Client: The target is an exosome protein from a Nitrososphaeria archaeon.

Target sequence: MLIPSLLYVLLDMRVDKMFIQVLCHATEDEDKVMKAVENVVGLDRMSRMRIISQVLKGYYGDPVTMIRFEVLDPETSTQIIREVFSKLSEYEKHDIAENCIERGRHGGRIYIRLDKQAAYNRILRLSDKDPIRIEVSVRGDIDKLIDILNIQGGGDTM

Starting minibinder: MKKPLFTEEEREEILNKLREVLKKDEFRNGGLVFIKYQGETYVEELSDESIERILDRADKALLEGASEVEVEIEAPRGNSHVLRLLFEKYRRR

In silico complex, binder last:
């Protein structure tokens, strides 16, 4: 049976890369912050990331470590976003689709912000307060990607 | 310590402009603000409570003689992930 290239034409979009950023405040345990990110991305995938730390200052001069994770492999980036979408509620996925997409001429970006404490406990929940910040770069039809993620990400959760 | 380049009135004008940017709806509830000066980077999550700390941090840089303070704002979600504001002032009368 012939597998036509029409499927690749219909999927003329892809995840290019992903960046993840999190703050580790002076009062926090960095190992726990790293564990929260690991629970989002998966241990095996985390080993394939470039991890960059930078020590910044809070208002009082206290150290704040900014930790960035670079996922430059499209397949790994796609696996992570599919799993994240599969674990979010329908309301949260709708919120992302409505409010967290930056659209451009040749693709766009998806912004996902996850509760850092919930992630440590293996629960994925959106939060704007001191979150794990995820930026996903998409090439091609970003709206089609969102539709696919909703279907492949486990569909409706009741 | 260098003398300030701006008068108190000039600093107030600069800080008021920064305040208006920080209050924009697109940055509310979790925007991330970086203030870069003399090799140091200060970070603060933007909120109603932190706005005055952010402004105070920027003013301290101006008081230390800065002619330019880089302020970078990451939107919490939506159509922009980074907004950069560069303060560059020169006033000769």
């Amino acid at each position: 049976m012939l597998i036509p290239s029409l499927l690749y034409v219909l999927l003329d979009m892809r995840v290019d890369k992903m960046f993840i950023q999190v703050l580790c405040h002076a009062t926090e345990d960095e190992d726990k912050v790293m564990k929260a990110v690991e629970n989002v991305v998966g241990l095996d995938r985390m080993s394939r990331m470039r991890i960059i730390s930078q020590v910044l200052k809070g208002y009082y001069g206290d150290p704040v470590t900014m930790i960035r994770f670079e996922v430059l492999d499209p397949e790994t980036s796609t696996q992570i976003i599919r799993e994240v979408f599969s674990k979010l509620s329908e309301y949260e996925k709708h919120d992302i689709a409505e409010n967290c997409i930056e659209r451009g001429r040749h693709g766009g970006r998806i912004y996902i912000r996850l509760d850092k404490q919930a992630a440590y406990n293996r629960i994925l929940r959106l939060s704007d307060k001191d979150p794990i910040r995820i930026e996903v770069s998409v090439r091609g039809d970003i709206d089609k990607l969102i539709d696919i993620l909703n279907i492949q990400g486990g569909g409706d959760t009741m | 310590m260098k003398k300030p380049l701006f008068t108190e009135e000039e600093r107030e004008e600069i800080l008021n402009k920064l305040r208006e940017v920080l209050k924009k709806d697109e940055f509310r509830n979790g925007g991330l603000v970086f203030i870069k000066y003399q090799g140091e980077t200060y970070v603060e999550e933007l909120s109603d409570e932190s706005i005055e700390r952010i402004l105070d941090r920027a003013d301290k840089a101006l008081l230390e003689g800065a002619s330019e303070v880089e302020v970078e704002i990451e939107a919490p979600r939506g159509n922009s992930h980074v907004l950069r504001l560069l303060f560059e002032k020169y006033r000769r009368r």

Consultant: Every structure and binding outcome here is predicted by computation, not measured.

Client: What does p.Thr41Tyr/p.Ser80Tyr do? Binder Thr41 rests against target Leu56 and shares a backbone hydrogen bond with Lys57; Ser80 has no lasting contact.

Consultant: Predicted affinity falls sharply from the starting design, which remains the incumbent. No reliable binding arrangement emerges. A bulky ring at 41 might disturb the strand pairing, but either tyrosine could be responsible.

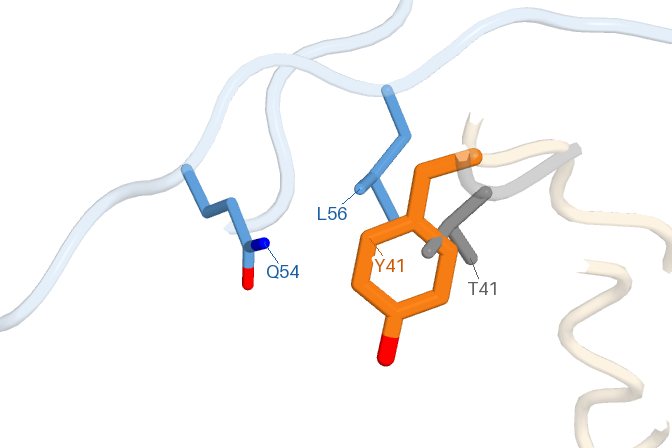
Close-up of p.Thr41Tyr with target Gln54 and Leu56, showing the old side chain in gray, the new in orange and target residues in blue. Dashes in these pictures mark polar contacts in a single prediction; the description keeps to bonds found in a majority of the models.

Client: And p.Glu40Tyr/p.Ser80Gln? Binder Glu40 forms a salt bridge with target Lys57, while Ser80 sits free.

Consultant: The modelled interaction gets weaker. Tyr40 lies against Lys57 but cannot pair with its charge, a plausible cost. Gln80 finds no steady partner.

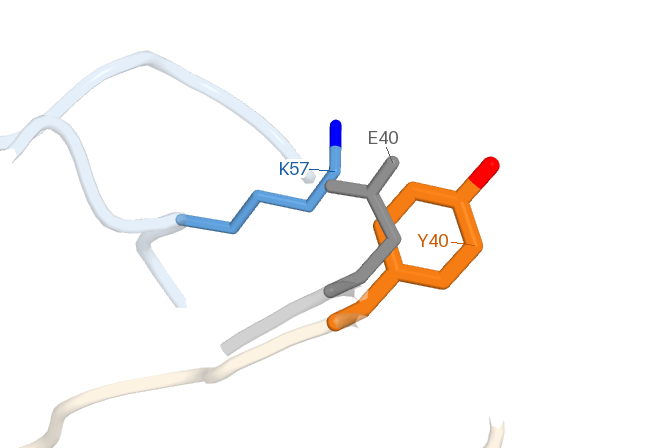
The p.Glu40Tyr edit beside target Lys57.

Client: What about p.Phe34Tyr/p.Arg53Lys? Binder Phe34, on the first strand, touches target Leu56 and Met66; helical Arg53 leans on target Tyr59.

Consultant: This candidate is predicted to bind far more weakly. Both replacements keep those partners, though binder Glu45 loses target Lys129 and Asp130. A hydroxyl may suit the hydrophobic patch poorly, but the contacts don't identify a culprit.

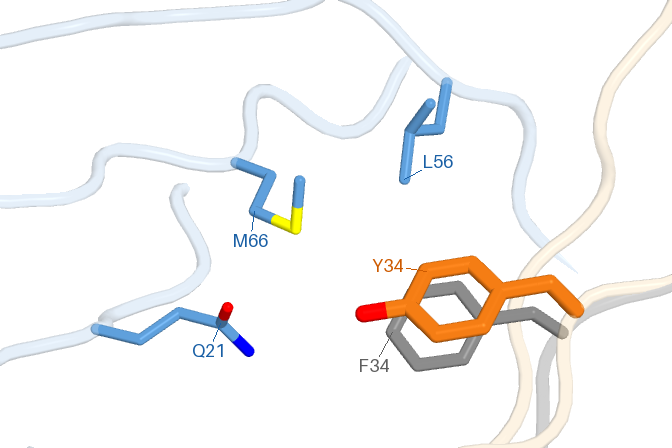
The p.Phe34Tyr edit with target Gln21, Leu56 and Met66.

Client: How does p.Asn79Lys/p.Leu86Glu fare? Binder Asn79, on the fourth strand, grazes target Glu102; loop residue Leu86 has no regular partner.

Consultant: Predicted affinity rises, making this the incumbent. Lys79 lies against Glu102 and forms a salt bridge, while Glu86 stays unengaged. Binder Leu32, Glu74 and Pro76 also gain packing on target Leu23, Arg133 and Arg113, respectively. The charge pair is the likeliest explanation, though the edits come together.

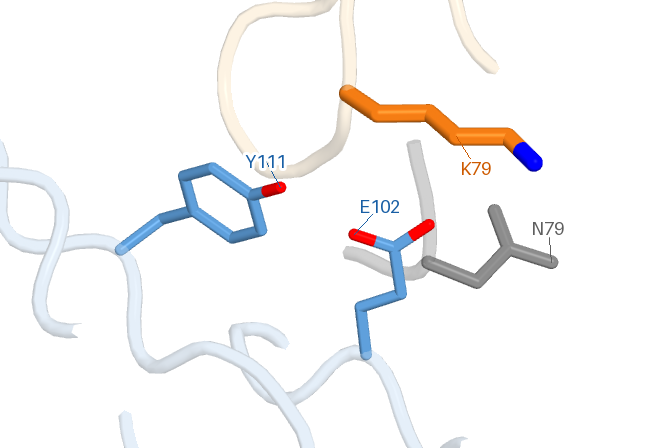
The p.Asn79Lys edit near target Glu102 and Tyr111, with the old binder overlaid on the new pose.

Client: What happens with p.Tyr90Gly? Binder Tyr90, in the third helix, makes no sustained target contact.

Consultant: Predicted affinity is essentially unchanged, so the incumbent stays. Gly90 is equally uninvolved, and losing a hydrogen bond from binder Lys60 to target Tyr59 has no evident cost.

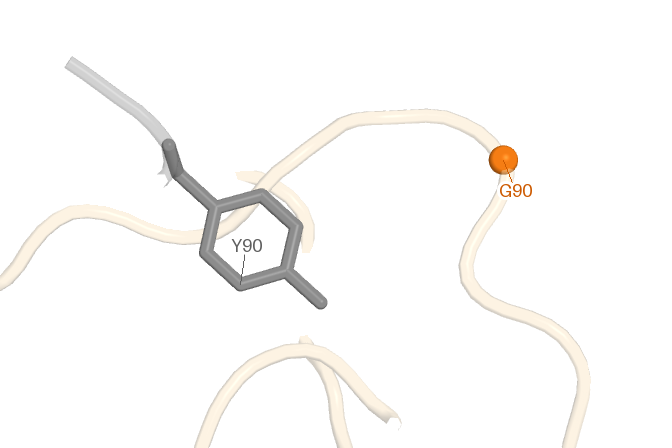
The p.Tyr90Gly edit, with the old binder overlaid on the new pose and no target residue near enough to draw.

Client: And p.Gly78Ile? The backbone of binder Gly78 hydrogen-bonds to target Arg133.

Consultant: The modelled interaction gets much weaker. Ile78 loses that bond and only brushes target Arg113. Binder Gly30 loses its bond to Arg113, and Glu45 again lets go. Glycine's small size or backbone freedom probably permits the close approach.

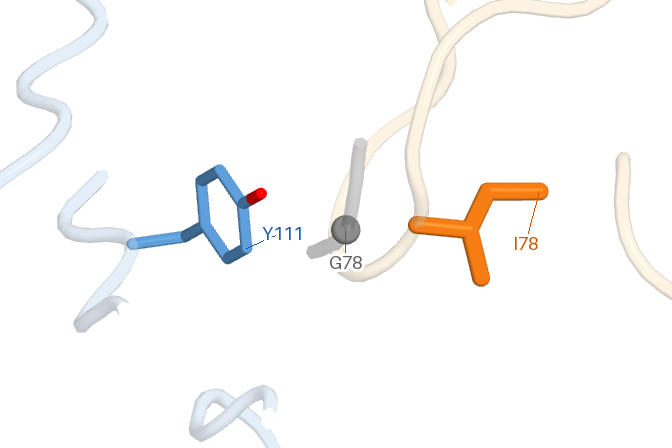
The p.Gly78Ile edit beside target Tyr111.

Client: What of p.Glu74Lys/p.Pro76Gly? Binder Glu74 hydrogen-bonds to target Gln21 and meets Arg133 through packing and a salt bridge. Pro76 contacts target Arg113 by packing and a backbone hydrogen bond.

Consultant: Predicted affinity drops steeply. Lys74 holds nothing steadily, and Gly76 only skims target Arg109, Tyr111 and Glu135. Lysine may be repelled by Arg133, and glycine may slacken the loop; their effects can't be separated.

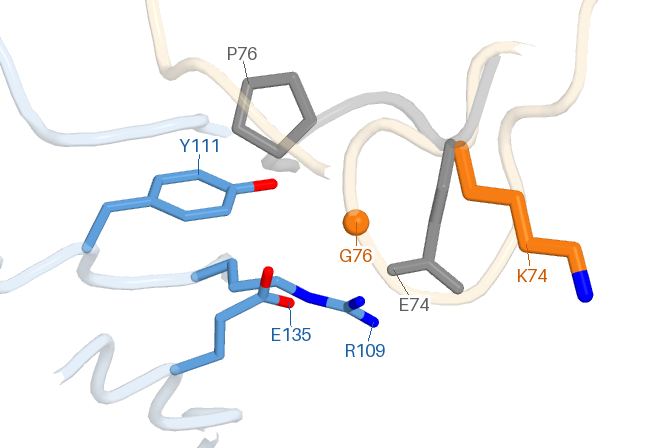
The p.Pro76Gly/p.Glu74Lys edits with target Arg109, Tyr111 and Glu135, the old binder overlaid on the new pose.

Client: Consider p.Val43Ile/p.Glu74Asn. Binder Val43 sits against target Leu56 and Val64 and pairs backbones with Lys57; Glu74 holds target Gln21 and Arg133.

Consultant: It is predicted to bind more weakly. Ile43 keeps valine's contacts and adds target Leu23, but Asn74 loses both partners. Asparagine may be too short, although the larger residue at 43 could also contribute.

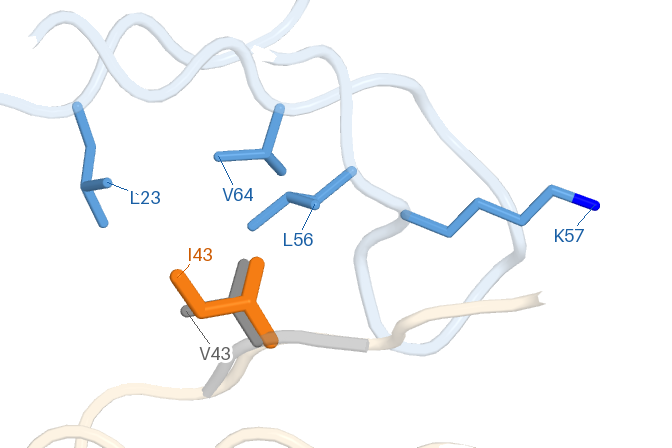
The p.Val43Ile edit among target Leu23, Leu56, Lys57 and Val64.

Client: What does p.Lys79Leu do? Binder Lys79 lies along target Glu102, forming a salt bridge.

Consultant: The result is a large fall in predicted affinity, so lysine stays. Leu79 has no stable contact, and binder Gly30 and Glu45 lose hydrogen bonds. This edit comes alone, supporting the idea that Glu102 prefers a long, positive neighbour.

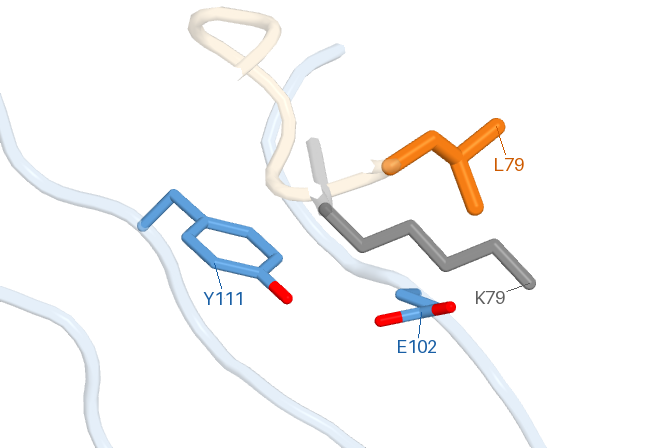
The p.Lys79Leu edit near target Glu102 and Tyr111.

Client: And p.Glu45Asp/p.Arg77His? Binder Glu45 touches target Lys129 and hydrogen-bonds to Asp130's backbone. Loop residue Arg77 reaches target Asn99 and Cys100, and in the starting design forms salt bridges with Asp95 and Asp128.

Consultant: The modelled interaction weakens, and the binder shifts position. Asp45 now touches target Pro131 and pairs with Arg133's charge; His77 meets target Phe19, Arg109 and Glu135. These contacts apparently don't replace those of the longer side chains.

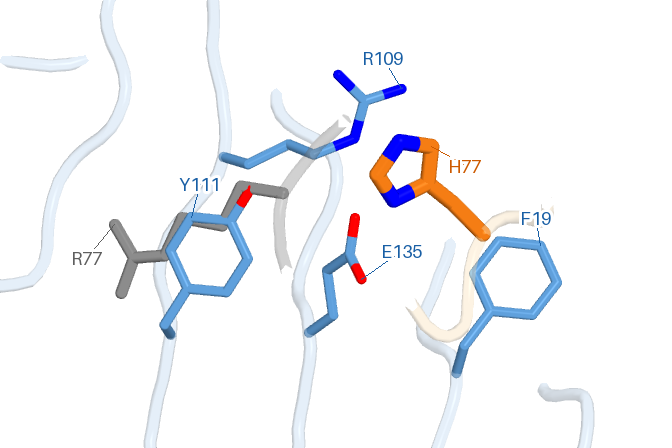
The p.Arg77His edit with target Phe19, Arg109, Tyr111 and Glu135, the old binder overlaid on the new pose.

Client: How about p.Ala75Glu/p.Lys79Arg? Binder Ala75 hydrogen-bonds through its backbone to target Arg133, and Lys79 engages target Glu102.

Consultant: This one is predicted to bind much more weakly. Arg79 preserves the salt bridge without the packing, Glu75 loses its hold, and binder Glu74 no longer rests on Arg133. Glutamate may crowd position 75, but arginine could share the blame.

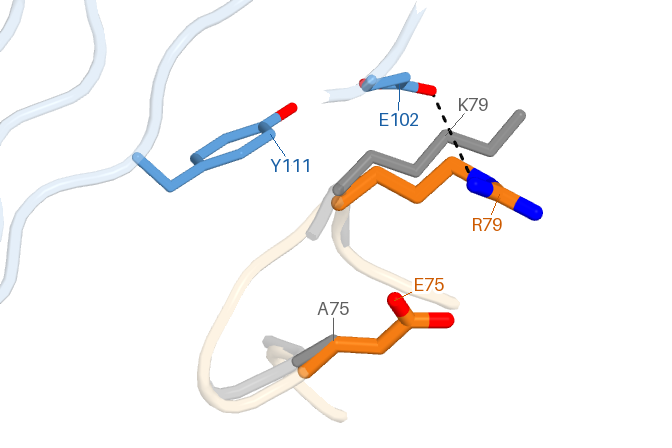
The p.Lys79Arg/p.Ala75Glu edits with target Glu102 and Tyr111.

Client: What comes of p.Glu74Gln? Binder Glu74, on the third strand, has its hydrogen bond to target Gln21, plus packing and a salt bridge with Arg133.

Consultant: The modelled interaction gets stronger, and this becomes the incumbent. Gln74 keeps the hydrogen bond and packing without the salt bridge. Reach and hydrogen bonding seem to matter more than charge, consistent with the asparagine and lysine results. Neutral glutamine may also be cheaper to shield from water.

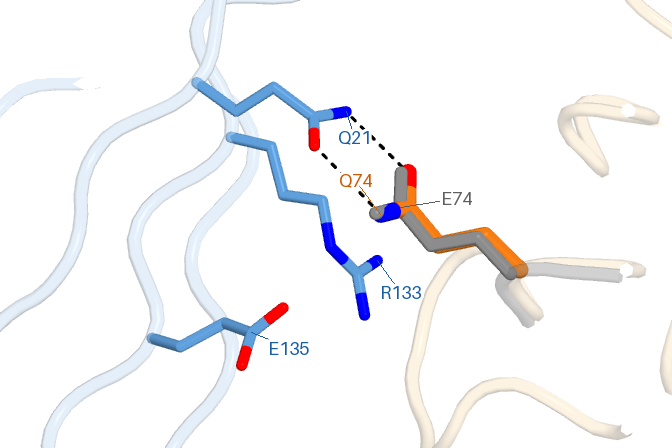
The p.Glu74Gln edit with target Gln21, Arg133 and Glu135.

Client: And p.Gly31Ala/p.His81Lys? Neither binder residue, Gly31 in a loop or His81 on the fourth strand, consistently touches the target.

Consultant: The candidate is predicted to bind more tightly and takes over as incumbent. Neither replacement makes steady contact, but binder Asn29 gains a backbone hydrogen bond to target Arg113 and packs against Asp128. Binder Pro76 loses a bond to Arg133, and Arg77 nears the like-charged Arg113. Alanine might steady its loop, though neither edit can be credited alone.

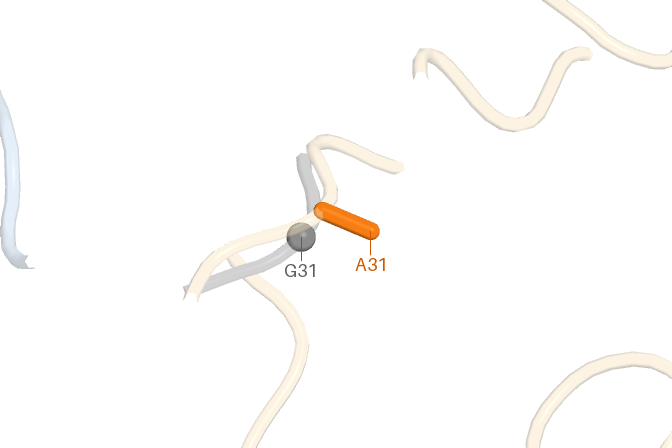
The p.Gly31Ala edit, with no target residue close enough to draw.

Client: What about p.Glu45Leu/p.Arg57Ile? Binder Glu45 touches target Lys129 and bonds to Asp130's backbone, close to that residue's negative charge. Binder Arg57, in the second helix, hydrogen-bonds to target Tyr59's backbone.

Consultant: Predicted affinity falls. Leu45 rests on Asp130 and Ile57 on Tyr59, but neither side chain can hydrogen-bond. Those lost bonds probably outweigh any relief of charge repulsion.

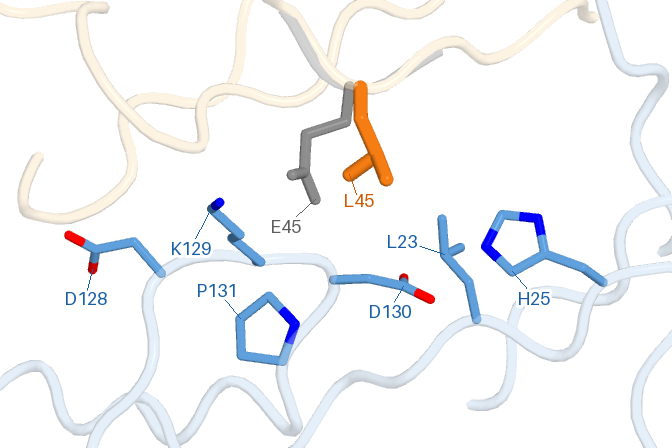
The p.Glu45Leu edit with target Leu23, His25, Asp128, Lys129, Asp130 and Pro131.

Client: And p.Val43Leu? Binder Val43, on the second strand, contacts target Leu56, Val64 and Lys57's backbone.

Consultant: The modelled interaction gets weaker. Leu43 retains these and reaches target Leu23; binder Glu44 gains target Tyr59, while Glu45 loses Lys129. As with isoleucine, more contact brings no predicted benefit, suggesting that extra bulk nudges the strand out of place.

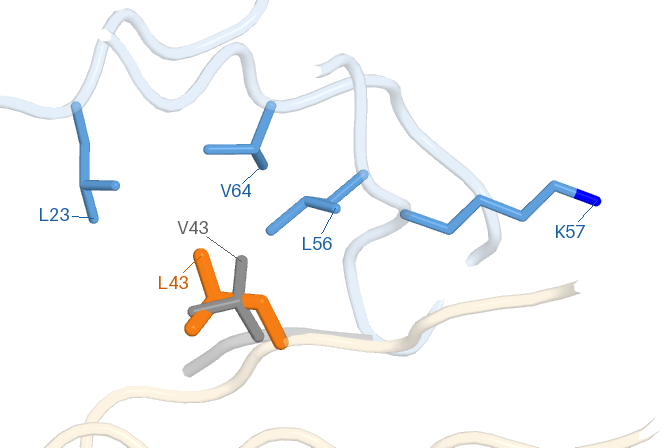
The p.Val43Leu edit among target Leu23, Leu56, Lys57 and Val64.

Client: How does p.Arg53Val/p.Gly78Trp fare? Binder Arg53 leans on target Tyr59, and Gly78's backbone bonds to target Arg133.

Consultant: Predicted affinity falls a long way. Val53 still touches Tyr59, though binder Asp56 loses its hydrogen bond there. Trp78 settles against target Tyr111, and binder positions 74, 75 and 78 all lose contacts with Arg133. Bulk at 78 is the likely problem, echoing isoleucine, but valine may contribute.

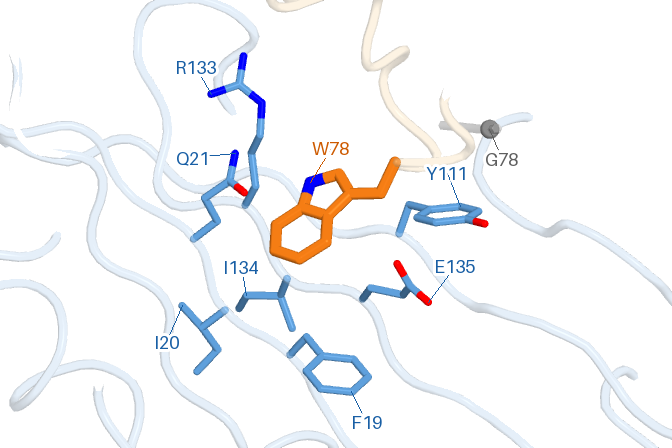
The p.Gly78Trp edit with target Phe19, Ile20, Gln21, Tyr111, Arg133, Ile134 and Glu135, the old binder overlaid on the new pose.

Client: Which design comes out best overall?

Consultant: The incumbent, carrying p.Gly31Ala/p.Glu74Gln/p.Asn79Lys/p.His81Lys/p.Leu86Glu. It is predicted to bind far more tightly than the start, with a confidently modelled interface.

Final sequence: MKKPLFTEEEREEILNKLREVLKKDEFRNGALVFIKYQGETYVEELSDESIERILDRADKALLEGASEVEVEIQAPRGKSKVLRLEFEKYRRR

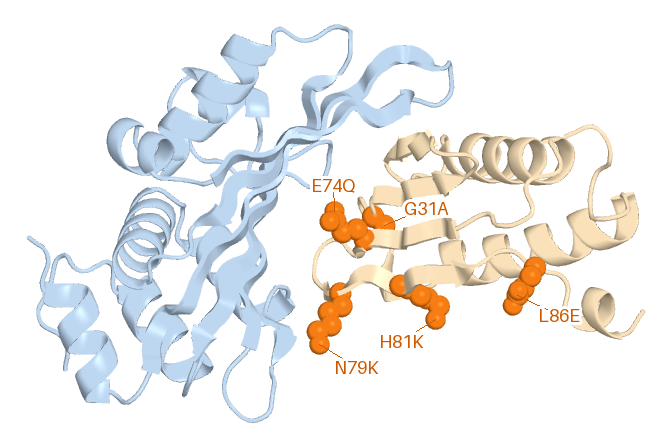
The whole final complex, with the target pale blue, the binder pale orange and side chains that differ from the start as orange spheres.

Client: So what does this target want from a binder?

Consultant: The predictions favor two gripping regions. In one, binder Thr41 and Val43 pair backbones with target Lys57, whose charge Glu40 complements. Phe34 and compact Val43 cover the hydrophobic patch of target Leu56, Val64 and Met66. Nearby, binder Arg53, Asp56 and Arg57 hold target Tyr59, and Glu45 reaches target Lys129 and Asp130.

In the other, binder positions 74 to 79 fit around target Arg133. They favor neutral Gln74 for target Gln21, small Ala75 and Gly78 for backbone bonds to Arg133, Pro76 against Arg113, and long, positive Arg77 and Lys79 toward Asp128 and Glu102. Binder Asn29 adds support, perhaps helped indirectly by Ala31 or Lys81.

The predictions argue against bulk at 78, enlarging Val43 and leucine at 79. Less certainly, because those edits come in pairs, they discourage tyrosine at 34 or 41, a short or positive side chain at 74, and trading hydrogen bonds or salt bridges for hydrophobic contact at 40, 45 and 57.